# Varying a nanobody against a DUF4399 protein

The target is a DUF4399 domain-containing protein from Burkholderiales. The nanobody's site on it is made of strands and the loops beside them.

Target sequence: MQLTTVFLRRAGVVIAGSLLAASAFAQSVSFVEPLDGATVSSPFKVKFAVKGMDVKPAGDMTAKTGHHHLLINKGAMKAGEMIPMDDMHLHFGKGQTETEVKLPPGQYTLTMQFANGAHQSYGPEWAKSIQVTVK

Starting nanobody: EVQLLESGGGLVQPGGSLRLSCAASGFSISDYQMSWVRQAPGKGPEWVSGIDPITGTTYYADSVKGRFTISRDNSKNTLYLQMNSLRAEDTAVYYCARHDESIATIGGDYRGQGTLVTVSS

Co-folded model of the target and the binder:
């Protein structure tokens, strides 16, 4: 008589696919170029993309739309926060998805922040930071 | 050719007021992010104020909030800075700057020659 533990091998494979989808949502805003950790010469191209919202010009308050902001040596902004307009916070209010960037040699954190038509941040979920070295 | 010409600087006592003007030519100020930048003697440039070309939203450095007002007259292609309650620390050369969104450059891609503001007893 052999009651074997073998017949309960229904490894209840939990399909954790939703966790993998959460990783995809963490990439809602991205730098198409440069890649994180890149070394570049000034001037260099910066290209950016968003998933899950549409790009519209500043002033357009349509839900789930916005435009990109490039933050230099600044992190993601809180949801609802007004994005400043200065040397460290660049507004792409015509719906641009690329620019050339001129920076002195050095190491920089570049953060792409998506914001609504009134320049209010959609929060850290709609931001992405990369590190670049300018030679 | 792009030109920016600042004017309206001068000597003023603490607590006084000045209005700076920046006449632009070779482009429309309504198409660009425009700002005022200042440089005090022996210091690096400091961003003072900016205006969004599309929404007209105005922005100020903490050091000038409540005292300075940026404005523009698009029909005259002119940017303004009204400076009230001036302090000795506001002494600087003031530059009007243009920012081209296709080329992101610290300090903007064009500046004028500047106008000197001296706040002194």
């Amino acid at each position: 008589m052999q009651l074997t533990t073998v017949f309960l091998r229904r490894a209840g494979v939990v399909i954790a696919g939703s966790l993998l989808a959460a990783s995809a949502f963490a990439q809602s805003v991205s730098f198409v170029e440069p890649l994180d950790g890149a070394t570049v010469s000034s001037p260099f191209k910066v290209k950016f993309a968003v998933k899950g919202m549409d790009v519209k010009p500043a002033g357009d308050m349509t839900a789930k739309t916005g435009h990109h902001h490039l933050l230099i040596n600044k992190g993601a902004m809180k949801a609802g926060e007004m994005i400043p307009m200065d040397d460290m916070h660049l507004h792409f209010g015509k719906g641009q998805t690329e620019t050339e960037v001129k920076l002195p040699p050095g190491q920089y954190t570049l953060t792409m922040q998506f914001a609504n038509g009134a320049h209010q941040s959609y929060g850290p979920e709609w931001a992405k930071s990369i590190q670049v070295t300018v030679k | 050719e792009v030109q920016l010409l600042e004017s309206g600087g001068g000597l003023v006592q603490p607590g006084g007021s000045l209005r700076l003007s920046c006449a632009a030519s070779g482009f429309s100020i309504s198409d660009y992010q425009m700002s005022w930048v200042r440089q005090a003697p022996g210091k690096g440039p400091e961003w003072v104020s900016g205006i969004d070309p599309i929404t007209g939203t105005t922005y100020y450095a903490d050091s000038v909030k409540g005292r300075f007002t940026i404005s523009r007259d698009n029909s005259k292609n002119t940017l303004y800075l009204q400076m009230n309650s001036l302090r000795a620390e506001d002494t600087a050369v003031y530059y009007c700057a243009r920012h081209d969104e296709s080329i992101a450059t610290i300090g903007g891609d064009y500046r004028g020659q500047g106008t000197l503001v001296t706040v002194s007893s």

With residues numbered sequentially along each chain, the nanobody's CDR2 and nearby framework face target loop residues including Ala58, Met85 and His119. Its CDR3 pairs with the target backbone at Glu100 and Lys102. All structures and binding effects described here come from computation, and none has been measured. Each round makes one mutation in the template, the best design so far.

## 1. I54Y

What happens when an aromatic ring replaces isoleucine in CDR2? With I54Y, predicted binding is essentially unchanged. Ile54 rests against target Ala58, Gly93 and Lys94, while tyrosine keeps only the latter two, so the larger side chain finds no additional partner. The template keeps isoleucine.

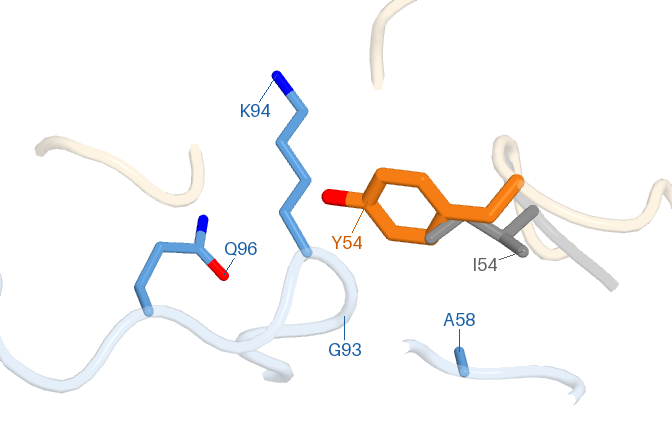
I54Y near target Ala58, Gly93 and Lys94, with the old side chain gray, the new one orange and target residues blue. These views use one predicted model apiece and draw its polar contacts as dashes; the text goes by what most predictions agree on, which may be fewer bonds.

## 2. I103E

Would an acid suit a CDR3 position beside a target lysine? I103E is predicted to destabilize the complex and is dropped. Ile103 lies against target Lys102, but the variant cannot be placed reliably. Glutamate may sacrifice nonpolar contact with the lysine's stem, or be repelled by target Glu100.

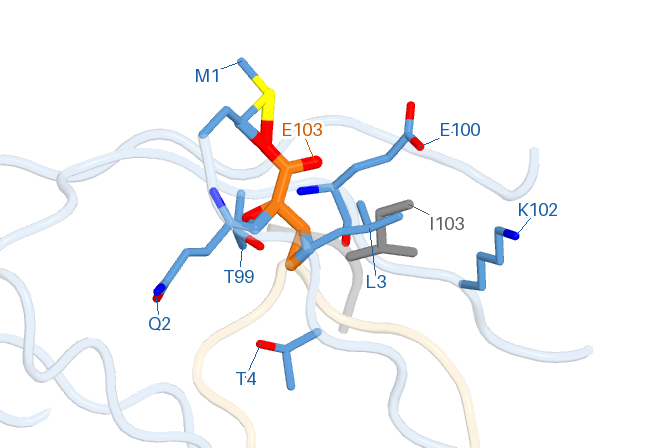
I103E with target Thr99, Glu100 and Lys102.

## 3. I106P

How does CDR3 respond to a proline? I106P improves predicted binding and enters the template. Proline retains isoleucine's contacts with target Asp87 and Leu103 and trades Met88 for Ile72. Nearby, binder Ala104 shifts from target Leu90 and Val101 to Phe92. Proline restricts the backbone, which may hold the loop in a suitable shape.

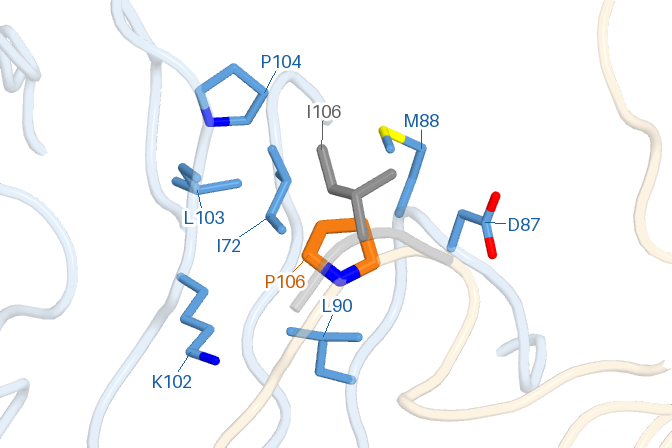
I106P among target Ile72, Asp87, Met88 and Leu103.

## 4. I54Y

Does tyrosine behave differently with Pro106 in the binder? I54Y again leaves predicted binding about the same. Here Ile54 only grazes target Ala58 and Gly93, whereas tyrosine settles against both, plus His91 and Lys94. The contacts do not explain why this brings no gain. Isoleucine stays.

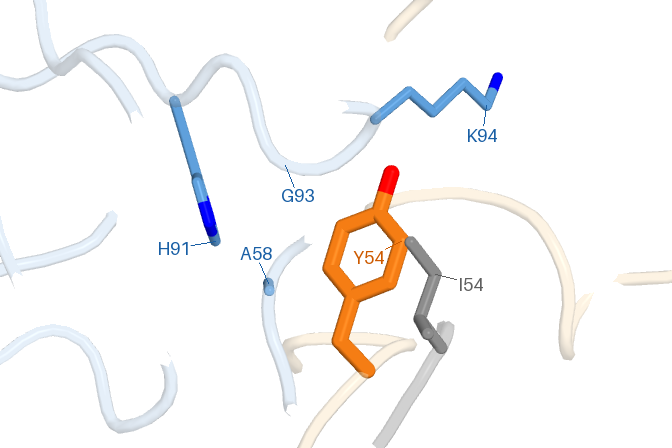
I54Y beside target Ala58, His91, Gly93 and Lys94.

## 5. Y59M

What if a CDR2 ring gives way to a flexible chain? Y59M is predicted to stabilize the complex greatly. Tyr59 touches target Met82 and Met85 and hydrogen-bonds to His119. Methionine gives up that bond but lies along target Met82, Ile83, Pro84 and Met85, probably following this nonpolar loop more closely than a rigid ring can. Met59 is carried forward.

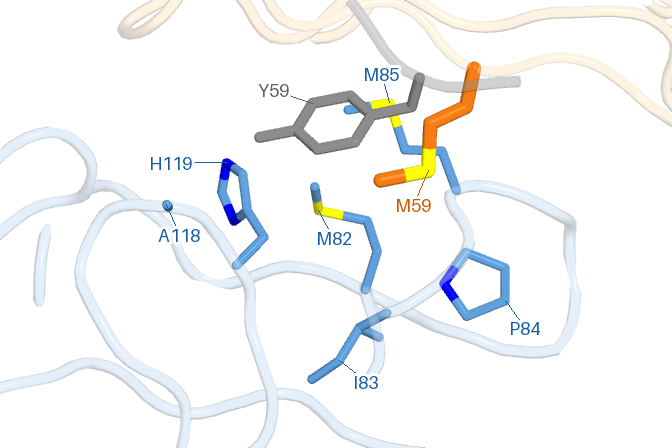
Y59M with target Met82, Ile83, Pro84, Met85 and His119.

## 6. I54G

Does binder position 54 need a side chain? Predicted binding is reduced by I54G, so the template stands. Isoleucine's contacts with target Ala58, Gly93 and Lys94 disappear, and binder Thr55 also loses target Ala58. Glycine likely leaves this patch uncovered and may loosen CDR2.

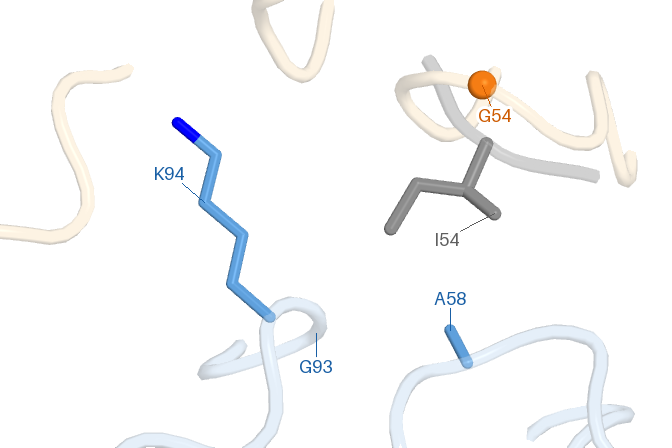
I54G near target Ala58, Gly93 and Lys94.

## 7. H99G

What follows from removing a histidine near the start of CDR3? H99G sharply reduces predicted binding and is discarded. Binder His99 makes no persistent target contact, and the variant has no dependable pose, so contacts cannot explain the loss. The histidine may support the loop's shape from within.

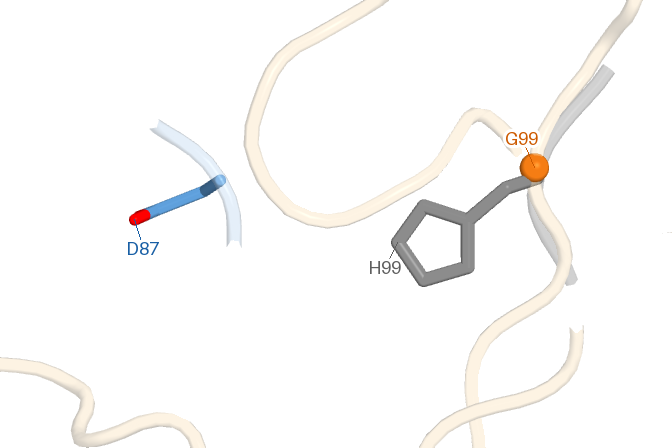
H99G shown with target Asp87.

## 8. A104D

How does aspartate fare in place of a CDR3 alanine? A104D is predicted to destabilize the complex severely. Ala104 touches target Phe92 while its backbone hydrogen-bonds to those of target Glu100 and Lys102. The variant's placement is uncertain, but burying a charge in this snug, nonpolar spot would plausibly be costly. Alanine remains.

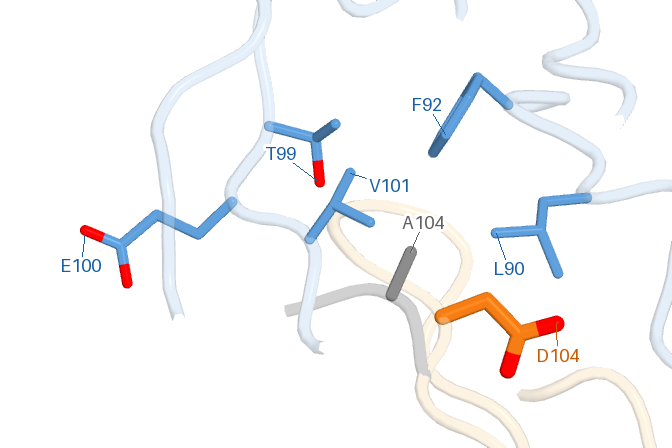
A104D, laid onto the earlier design's pose, with target Leu90, Phe92, Glu100 and Val101.

## 9. P106L

Is leucine an alternative to the binder's proline? P106L brings a large drop in predicted binding. Leucine exchanges target Ile72 for Met88, restoring the original isoleucine's partners. Binder Ala104 loses target Phe92, and binder Glu101 loses its hydrogen bonds to the backbone of target Gly93 and Lys94. Proline, which stays, appears to position more of CDR3 than itself.

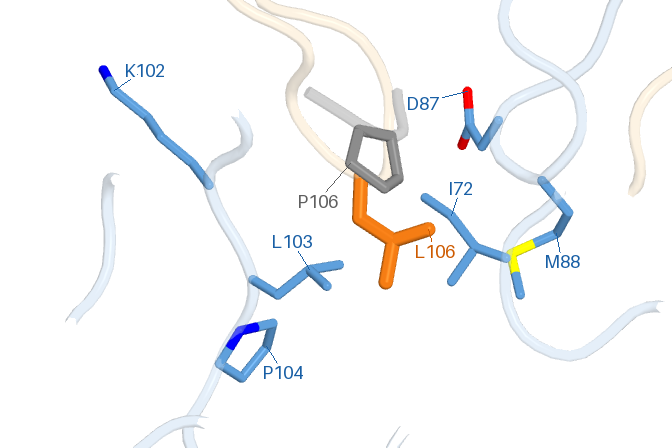
P106L among target Ile72, Asp87, Met88 and Leu103.

## 10. I54Y

What does tyrosine do now that the template carries Met59? This time I54Y improves predicted binding and is adopted. It keeps isoleucine's contacts with target Ala58, Gly93 and Lys94, adds His91, and hydrogen-bonds to the Lys94 backbone. That bond was absent in rounds 1 and 4 and may account for the gain. Only Y59M separates this template from that of round 4, so the value of one mutation can depend on another.

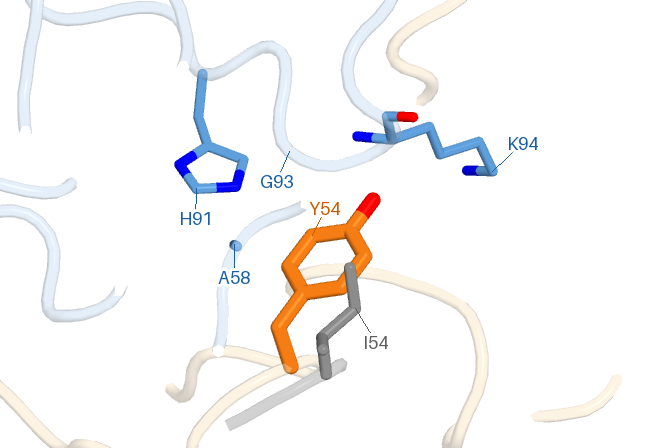
I54Y with target Ala58, His91, Gly93 and Lys94.

## 11. P106Y

Would tyrosine also suit binder position 106? P106Y is predicted to destabilize the complex greatly, and proline is retained. Tyrosine swaps target Asp87 for Met88 and gains a backbone hydrogen bond with Lys102. However, binder Tyr54 and Glu101 both lose their bonds to the target Lys94 backbone, suggesting that disruption elsewhere outweighs the local gain.

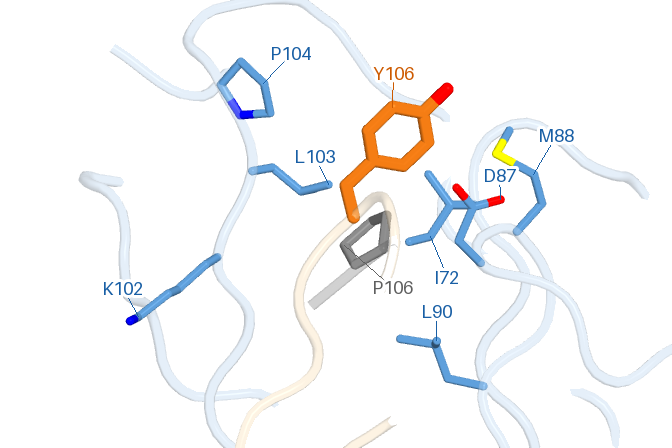
P106Y near target Asp87, Met88, Lys102 and Leu103.

## 12. E101S

Can a short polar residue do the work of the CDR3 glutamate? With E101S, predicted binding falls steeply. Serine preserves hydrogen bonds to target Gln96 and Thr99, but loses contact with His91 and Phe92 and the bonds to the Gly93 and Lys94 backbone. Glutamate's reach and carboxylate both seem to matter, and the template keeps it.

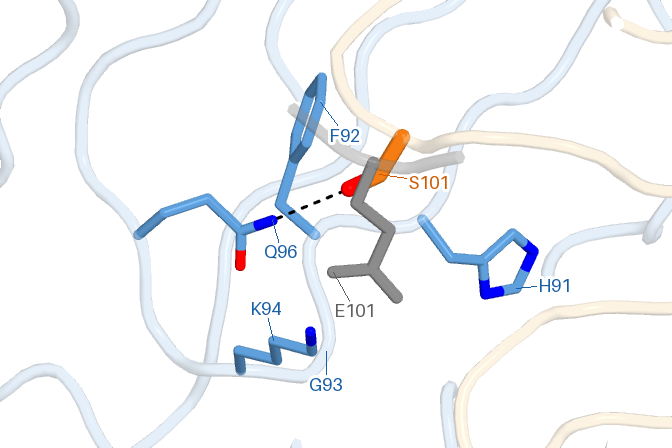
E101S with target His91, Phe92, Gly93, Lys94 and Gln96.

## 13. Y54Q

How does an amide compare with the binder's Tyr54 ring? Y54Q reduces predicted binding and is set aside. Glutamine still meets target Ala58 and Gly93 but loses His91 and Lys94, including the backbone hydrogen bond. A polar tip apparently cannot replace the ring's breadth and reach.

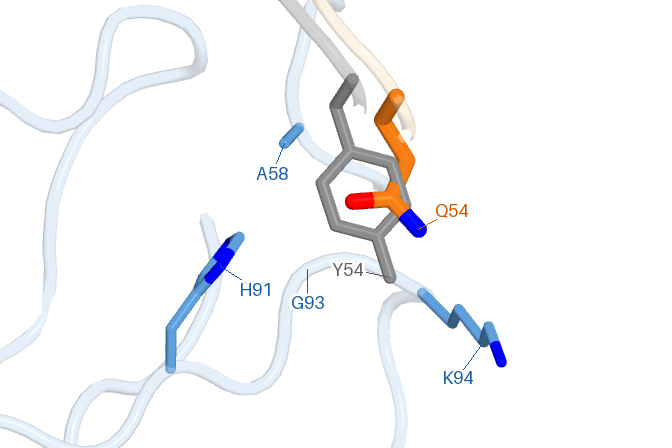
Y54Q beside target Ala58, His91, Gly93 and Lys94.

## 14. G107L

What happens when a CDR3 glycine acquires a bulky side chain? G107L is predicted to stabilize the complex and joins the template. Glycine's backbone hydrogen bond to target Asp87 gives way to leucine nestling against the same residue. Added contact surface or a less flexible backbone could be responsible, but the contacts do not settle which.

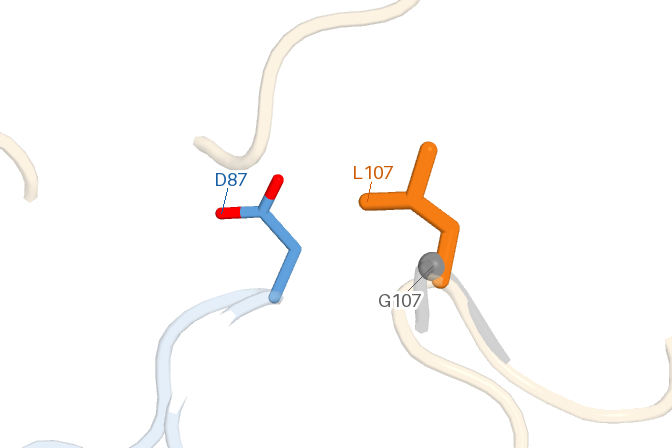
G107L next to target Asp87.

## 15. Y54N

Does a shorter amide behave differently at binder position 54? Predicted binding is greatly reduced by Y54N, and tyrosine stays. Asparagine holds on to target Ala58 alone, losing His91, Gly93 and the hydrogen bonds to Lys94. Together with glutamine's result, this suggests that the side chain must span the patch.

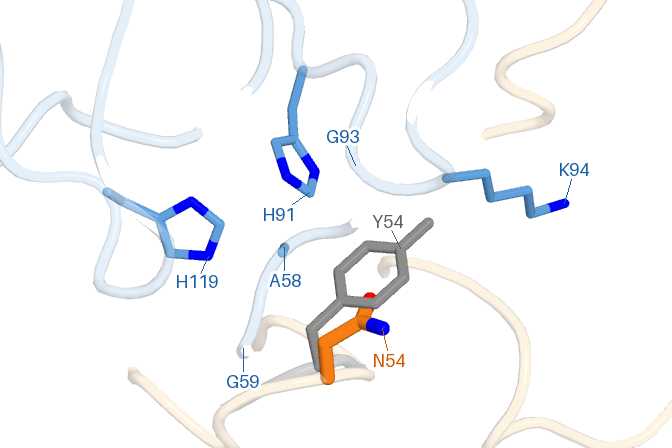
Y54N with target Ala58, His91, Gly93 and Lys94.

## 16. D52E

What difference does one extra methylene make to a CDR2 acid? D52E is predicted to destabilize the complex strongly and is not kept. Both acids touch target Met85 and hydrogen-bond to His119, but binder Tyr54 loses its bond to the target Lys94 backbone. The longer chain may displace CDR2, although the contacts hardly explain so large a loss.

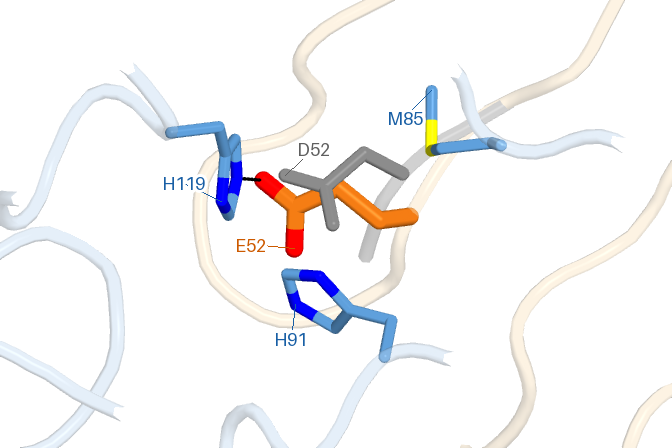
D52E near target Met85, His91 and His119.

## What this target wants from a binder

The best design is the template from round 14, carrying I54Y, Y59M, I106P and G107L. Its predicted binding is greatly improved over the start, and its interface is modelled with confidence.

Final nanobody: EVQLLESGGGLVQPGGSLRLSCAASGFSISDYQMSWVRQAPGKGPEWVSGIDPYTGTTMYADSVKGRFTISRDNSKNTLYLQMNSLRAEDTAVYYCARHDESIATPLGDYRGQGTLVTVSS

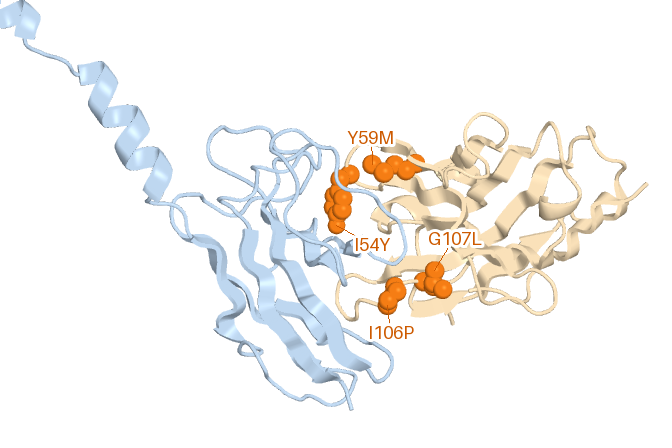
The final complex, with the target pale blue, the binder pale orange and the side chains that differ from the start as orange spheres.

In CDR2, the predictions favor a flexible, nonpolar methionine at 59 along the target's Met82 to Met85 loop, and a short acid at 52 facing target His119. Position 54 does best with a side chain that reaches from target Ala58 to Lys94. Tyrosine surpasses isoleucine there only in the template containing Met59.

In CDR3, they favor glutamate at 101 to reach the target's Gly93 and Lys94 backbone, with nonpolar isoleucine at 103 and small alanine at 104 where the two backbones pair. Proline at 106 and leucine at 107 suit the surface around target Asp87. Binder His99 appears worth keeping despite its lack of steady contact.

The predictions disfavor acids at binder positions 103 and 104, glycine at 54 or 99, amides at 54, leucine or tyrosine at 106, serine at 101 and a longer acid at 52.